Interviewer: The target is a DUF86 domain-containing protein from Promicromonospora: MTGGVAGSTGGDGAADREKVARYLADLARFGEQARRLVSEGHEAYMAQTFDGERSRGFGEHIVLNIATVAERLPEWFKEQHPDIGWPALKGMRNLIAHVYDGVDDELVWRALEKRVPWMVEELLH

The starting nanobody, numbered sequentially along its chain, is: QVQLVETGGGLVQPGGSLRLSCTASGFTRPMLLSTWYRQAPGKQRELVAVIIPRYELINYTDSVRGRFTISRDNTKNMVYLQMNSLKPEDTAVYYCNVDSRESWGQGTQVTVSS

This is the structural model for those sequences.
Amino acid sequence: MTGGVAGSTGGDGAADREKVARYLADLARFGEQARRLVSEGHEAYMAQTFDGERSRGFGEHIVLNIATVAERLPEWFKEQHPDIGWPALKGMRNLIAHVYDGVDDELVWRALEKRVPWMVEELLH
Amino acid sequence: QVQLVETGGGLVQPGGSLRLSCTASGFTRPMLLSTWYRQAPGKQRELVAVIIPRYELINYTDSVRGRFTISRDNTKNMVYLQMNSLKPEDTAVYYCNVDSRESWGQGTQVTVSS
């Protein structure tokens, strides 16, 4: 894999494989961030304090970054892993959209606690 | 707990070569993703190379492409960085990382000067 070839609009050459390597390294990093955040506990995450607000802000950032990678990964790679549920990962961005019913914090927590670690394991193990 | 030890750094003239090694201990399974980073004085730590064996994927930062080669020995939990055609801008402390963990070793100093 040479990695220096200019990308084509078809997106299946050596440059695409190098992009996938970079994106997978990013997903692993986001997964570790999620693991660490979740290890601080659900009560801390939900706390109505400055620290809780910071934790939820960081959790939302992680989810947005994962959704972006799911959007940008090449289709040839995503077709090799259909069980991941790529539309659902892209759609995690909607958990952060401003909604009046207030359920997003718990859904974001569940994504960080369950979906994100599972996705990283499925892709890298 | 995973422990990382980087070795192989040193002082070398421009155009020279060095081979860095990273020993990862505390793993109970094969390394899934391995990276090398470097940090020059006054700069942020930057990614140099990544290897993901499951997909036979390797990537390098542009400034080292064609000169550096990342590799691994999964049976010994070793990661390597072969550095050829070294330049003064390659001077940095080099760190390995495994599976994107927050654990870092002490790094190994590479100095390229005439």

All structures and binding changes here come from computation, not measurement.

Could the nanobody substitutions R29→L and R54→A cost it some grip on the target?

Designer: Yes, the predicted grip loosens. R29 in CDR1 hydrogen-bonds to target H125, and R54 in CDR2 to the backbone of target E122, L123 and H125. Neither replacement side chain can do that, and no reliable pose emerges.

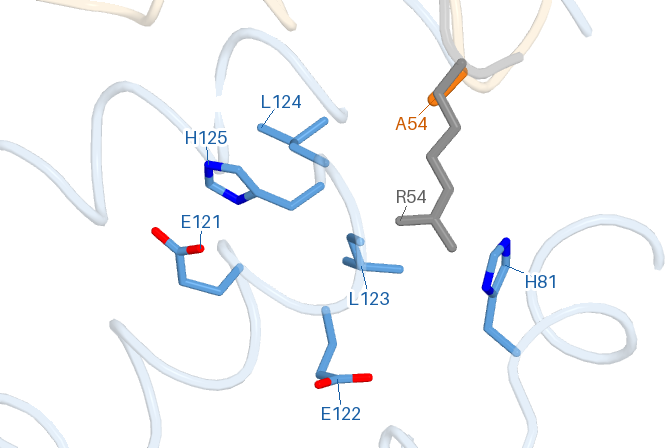
R54→A, overlaid on the earlier pose near target E122, L123 and H125, with the old side chain gray, the new orange and target residues blue. Throughout, dashed lines are the polar contacts of just the one model drawn; the text follows the consensus of the predictions, so the two can differ.

Interviewer: Is R54→Q alone an improvement or a regression?

Designer: A predicted regression, with uncertain placement. Glutamine can hydrogen-bond, but is shorter and uncharged, so it probably suits those backbone oxygens less well.

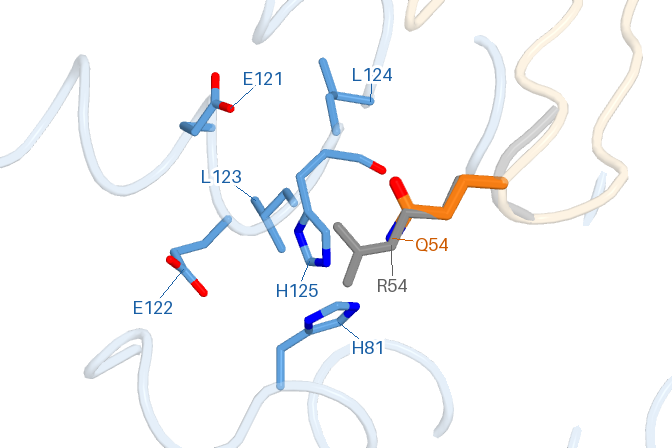
R54→Q near target E122, L123 and H125.

Interviewer: Do I52→Y and S100→D improve binding, or are they a liability?

Designer: A liability in the model, which finds no dependable pose. I52 in CDR2 rests on target A21 and L24, and S100 in CDR3 on target A28 and R29. Either the added bulk or the new charge could be responsible.

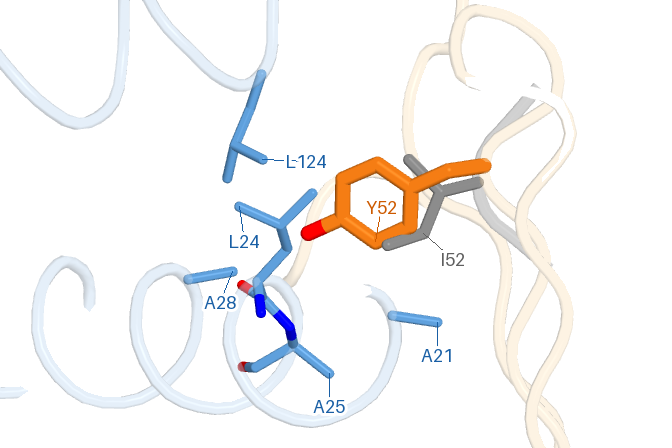
I52→Y near target A21 and L24.

Interviewer: Summarise the consequence of Y55→W with E56→N.

Designer: Reduced predicted binding, with no clear pose. In CDR2, Y55 nestles against target L24, F77, H81 and L123, hydrogen-bonding to H81 and the L123 backbone. Tryptophan may fit differently. E56 binds target R17 through its backbone, so its replacement is harder to interpret.

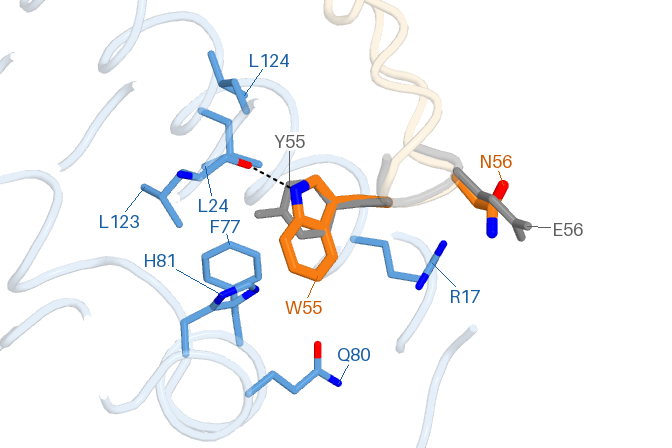
Y55→W and E56→N near target R17, F77 and H81.

Interviewer: Could L33→F weaken the hold?

Designer: Yes, the modelled hold weakens and the pose becomes doubtful. L33 in CDR1 lies against target A25 and A28, a helical surface that probably leaves too little room for a ring.

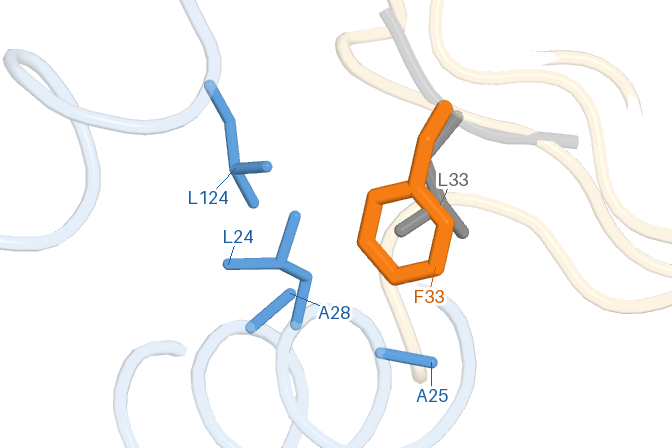
L33→F near target A25 and A28.

Interviewer: Is Y55→F with L57→F a step forward or back?

Designer: Back, by prediction, with no convincing placement. Position 55 loses its hydrogen-bonding hydroxyl, while CDR2's L57, which contacts target R17, V20 and A21, gains bulk. Their effects can't be separated.

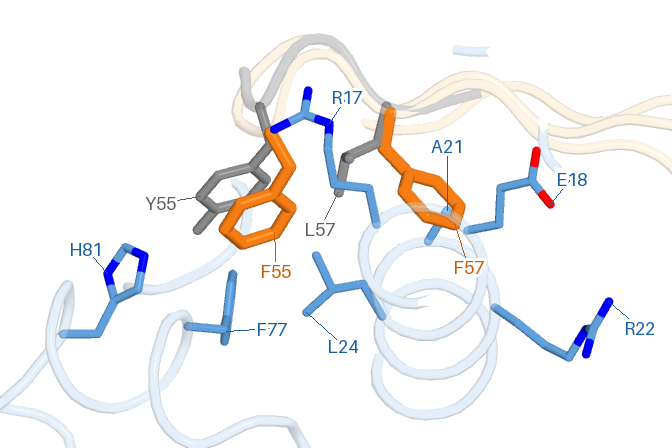
Y55→F and L57→F, overlaid on the earlier pose near target R17, A21 and H81.

Interviewer: Does L57→D help or hurt?

Designer: It's predicted to hurt, leaving the pose unresolved. Although target R17 is positive, leucine also covers nonpolar V20 and A21, where a carboxylate is probably unwelcome.

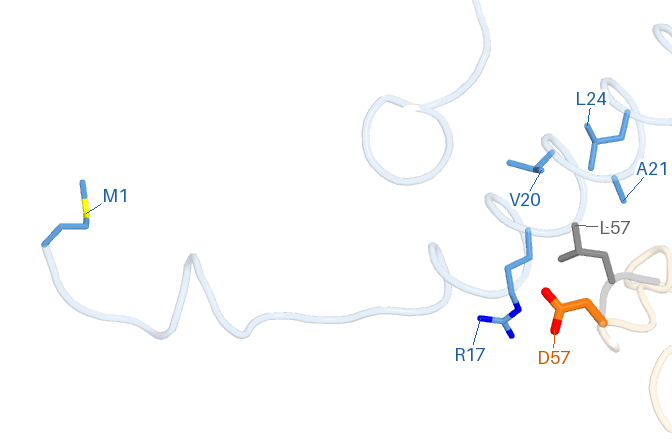
L57→D near target R17, V20 and A21.

Interviewer: What does I58→T do to binding?

Designer: It enhances predicted binding, giving the best design so far. In CDR2, I58 makes no consistent contact, and threonine only grazes target E18 and A21. Neighbouring N59 gains a hydrogen bond to the E18 backbone, so the benefit may be indirect.

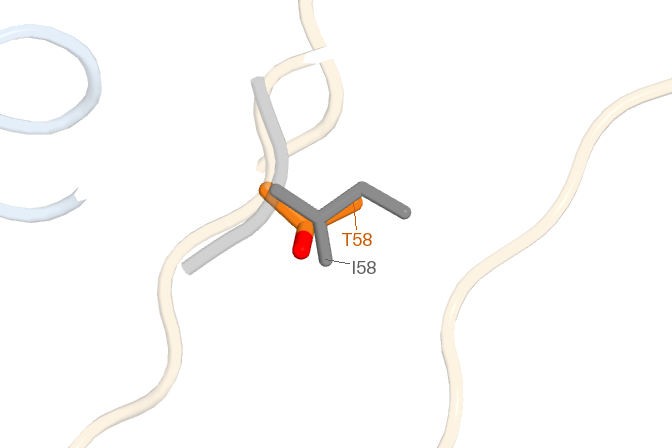
I58→T, with no target residue close enough to draw.

Interviewer: Could R54→K with E102→D cost that design some grip?

Designer: No, the predicted grip stays about the same, and neither is kept. Lysine preserves the hydrogen bonds to the target's E122 and L123 backbone, and aspartate in CDR3 preserves the salt bridge to target R36. Retaining the charges seems sufficient.

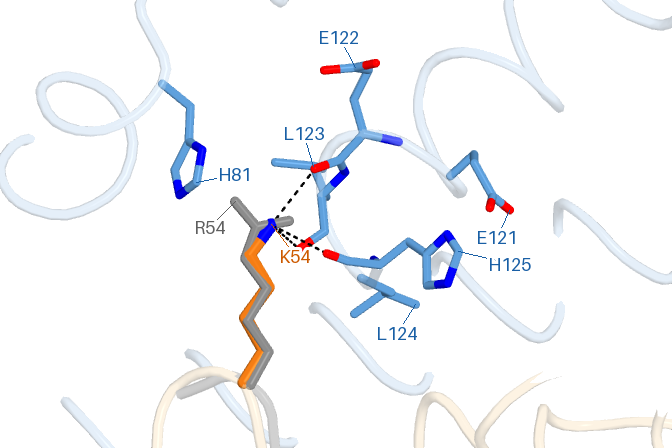
R54→K near target E122 and L123.

Interviewer: Is Y55→Q an improvement or a regression?

Designer: A large predicted regression, with no trustworthy pose. Glutamine offers hydrogen bonds but no ring to lay against target L24, F77 and H81, suggesting polarity alone is insufficient.

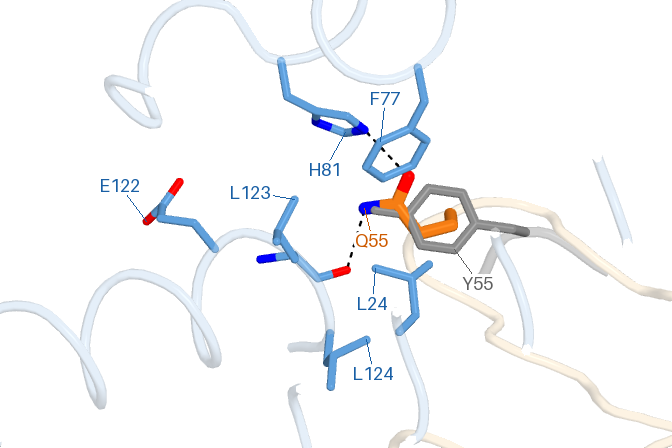
Y55→Q near target L24, F77 and H81.

Interviewer: Are I52→F and T58→W an asset or a liability?

Designer: A severe predicted liability, and the placement is uncertain. Rings replace side chains that sit against target A21 and L24 or just brush E18 and A21. Crowding at either is plausible.

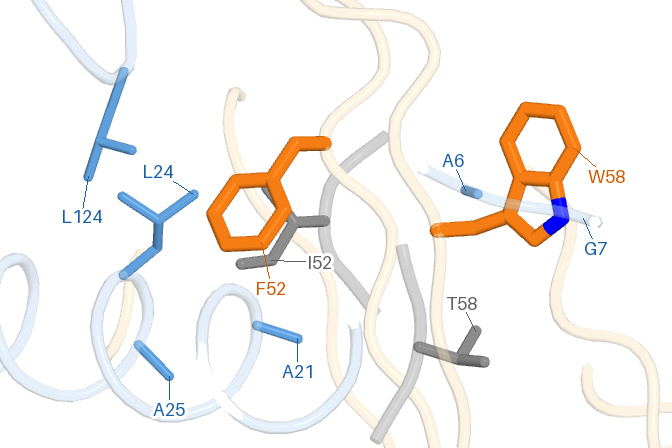
I52→F and T58→W near target A21, L24 and A25.

Interviewer: Summarise the effect of L33→Y with Y55→L.

Designer: Greatly reduced predicted binding, without a settled pose. Position 33 gains a ring beside target A28, while position 55 loses both the ring and the hydroxyl it presents to target H81. Both may contribute.

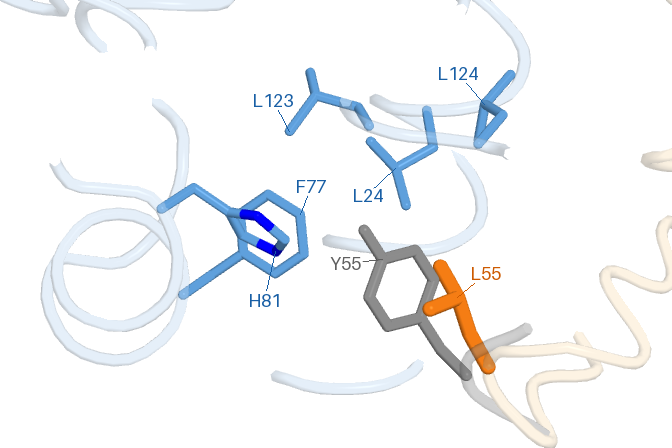
Y55→L, overlaid on the earlier pose near target L24, F77 and H81.

Interviewer: Could L32→Y loosen the grip?

Designer: No, the modelled grip tightens, and this becomes the best design so far. Like leucine, this CDR1 tyrosine contacts target L124 and H125, perhaps covering them more fully. Nanobody L33 and V50 gain contact with target A25, though S100 loses target R29.

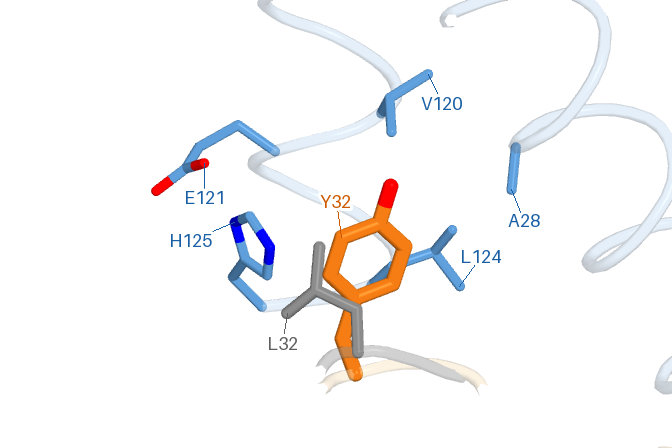
L32→Y near target L124 and H125.

Interviewer: Is I52→V with S100→Q better or worse than that?

Designer: Better, by prediction, and both carry forward. Valine keeps target A21 but loses L24. Glutamine retains target A28, reaches target R29 and hydrogen-bonds to the A25 backbone. That reach may help, but neither substitution is isolated.

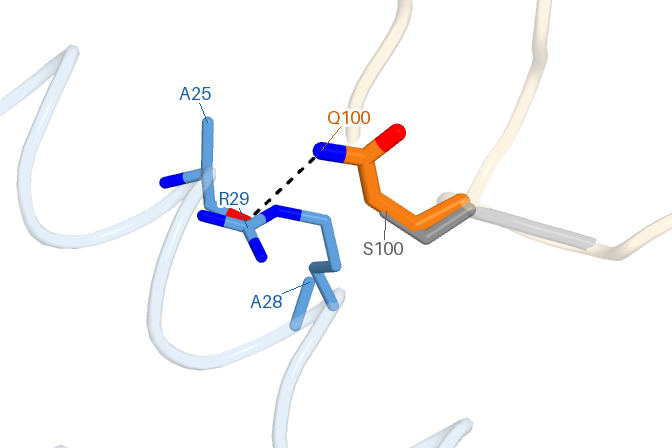
S100→Q near target A25, A28 and R29.

Interviewer: Do R54→K and D99→N improve binding or harm it?

Designer: Neither; they're roughly neutral in the model and aren't kept. Lysine again bonds to the target's E122 and L123 backbone. Position 99 in CDR3 makes no lasting contact either way. Nanobody R101 gains a salt bridge to target E32, without evident net benefit.

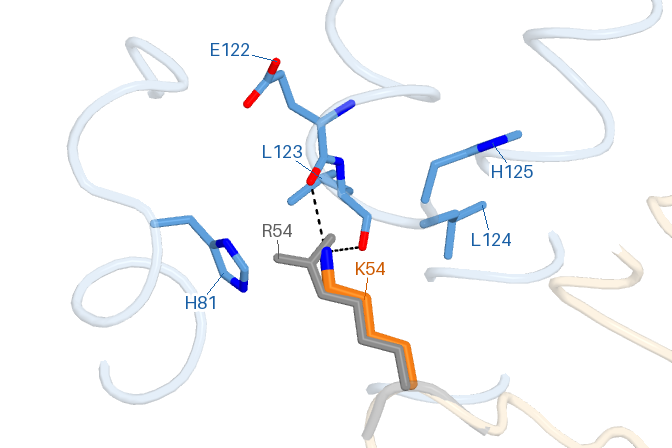
R54→K near target E122, L123 and L124.

Interviewer: What is the consequence of L33→V with P53→L?

Designer: Enhanced predicted binding, making this the best design so far. Valine touches target A25 and A28, where leucine now reaches only A25. Position 53 in CDR2 has no steady contact, though removing proline might relax the loop. Nanobody R29 switches its salt bridge from target E121 to E32, near the like-charged R35, and E56 loses its bond to target R17. The contacts don't single out a cause.

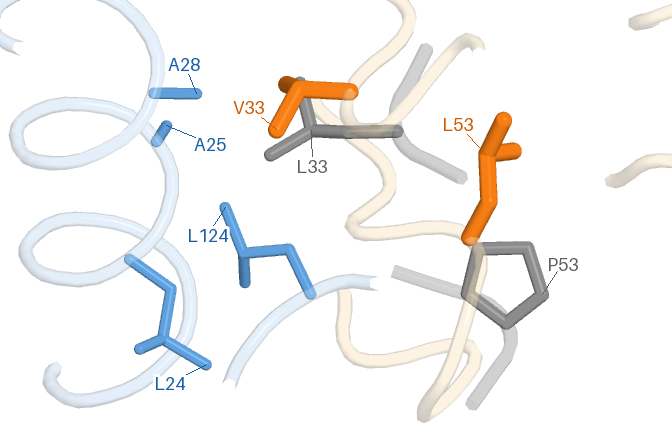
L33→V and P53→L near target A25 and A28.

Interviewer: Could Y55→W with N59→Y cost some grip?

Designer: Yes, the predicted grip loosens, so both are dropped. Tryptophan still contacts target L24, F77 and H81, but loses the H81 hydrogen bond. Y59 trades the bond to target E18's backbone for one to R22, and nanobody R29 loses its bridge to target E32. Any of these losses could matter.

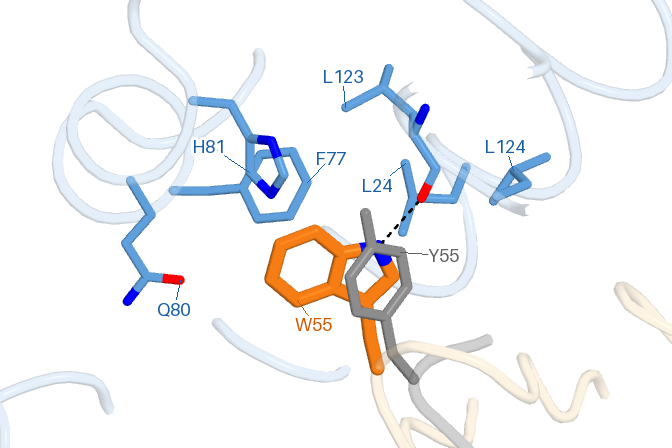
Y55→W near target L24, F77 and H81.

Interviewer: Is R54→N an improvement or a regression?

Designer: A large predicted regression, with no credible pose. Short, neutral asparagine probably can't replace arginine at the target's E122 and L123 backbone, whereas long, positive lysine can.

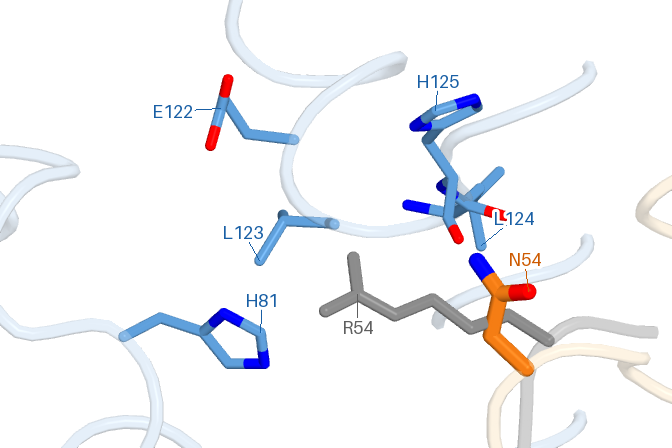
R54→N near target E122, L123 and L124.

Interviewer: Which design is best overall?

Designer: The one carrying L32→Y, L33→V, I52→V, P53→L, I58→T and S100→Q. Its predicted binding is far better than the start's, with a confidently modelled interface: QVQLVETGGGLVQPGGSLRLSCTASGFTRPMYVSTWYRQAPGKQRELVAVIVLRYELTNYTDSVRGRFTISRDNTKNMVYLQMNSLKPEDTAVYYCNVDQRESWGQGTQVTVSS

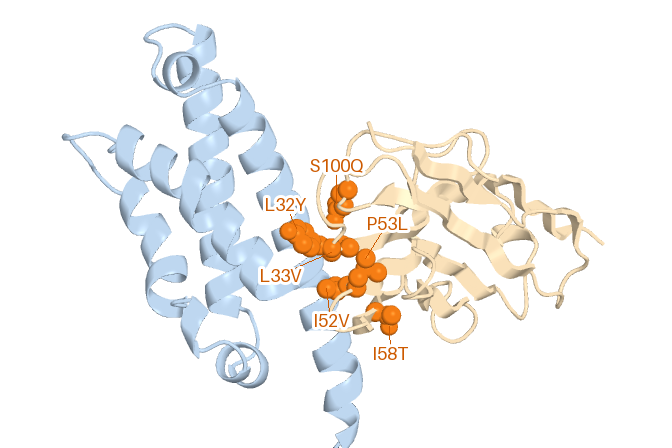
The final complex, target pale blue and nanobody pale orange, with changed side chains as orange spheres.

Interviewer: What does this target want from a binder?

Designer: The predictions favor a long, positive side chain at nanobody position 54, facing the target's E122 and L123 backbone, and tyrosine at 55, pairing a ring against target L24 and F77 with a hydrogen bond to H81. Tyrosine also suits position 32, beside target L124 and H125.

Along the target helix from V20 to A28, they favor modest aliphatic side chains: valine at 33 and 52, leucine at 57. Polar support comes from T58, from N59 and framework R65 near target E18, from Q100 at target R29, and from an acid at 102 facing target R36.

They disfavor shorter, neutral residues at 54, replacing Y55, aspartate at 57 and a ring at 33. Rings at 52, 57 and 58 also look risky, though those appear only alongside other substitutions.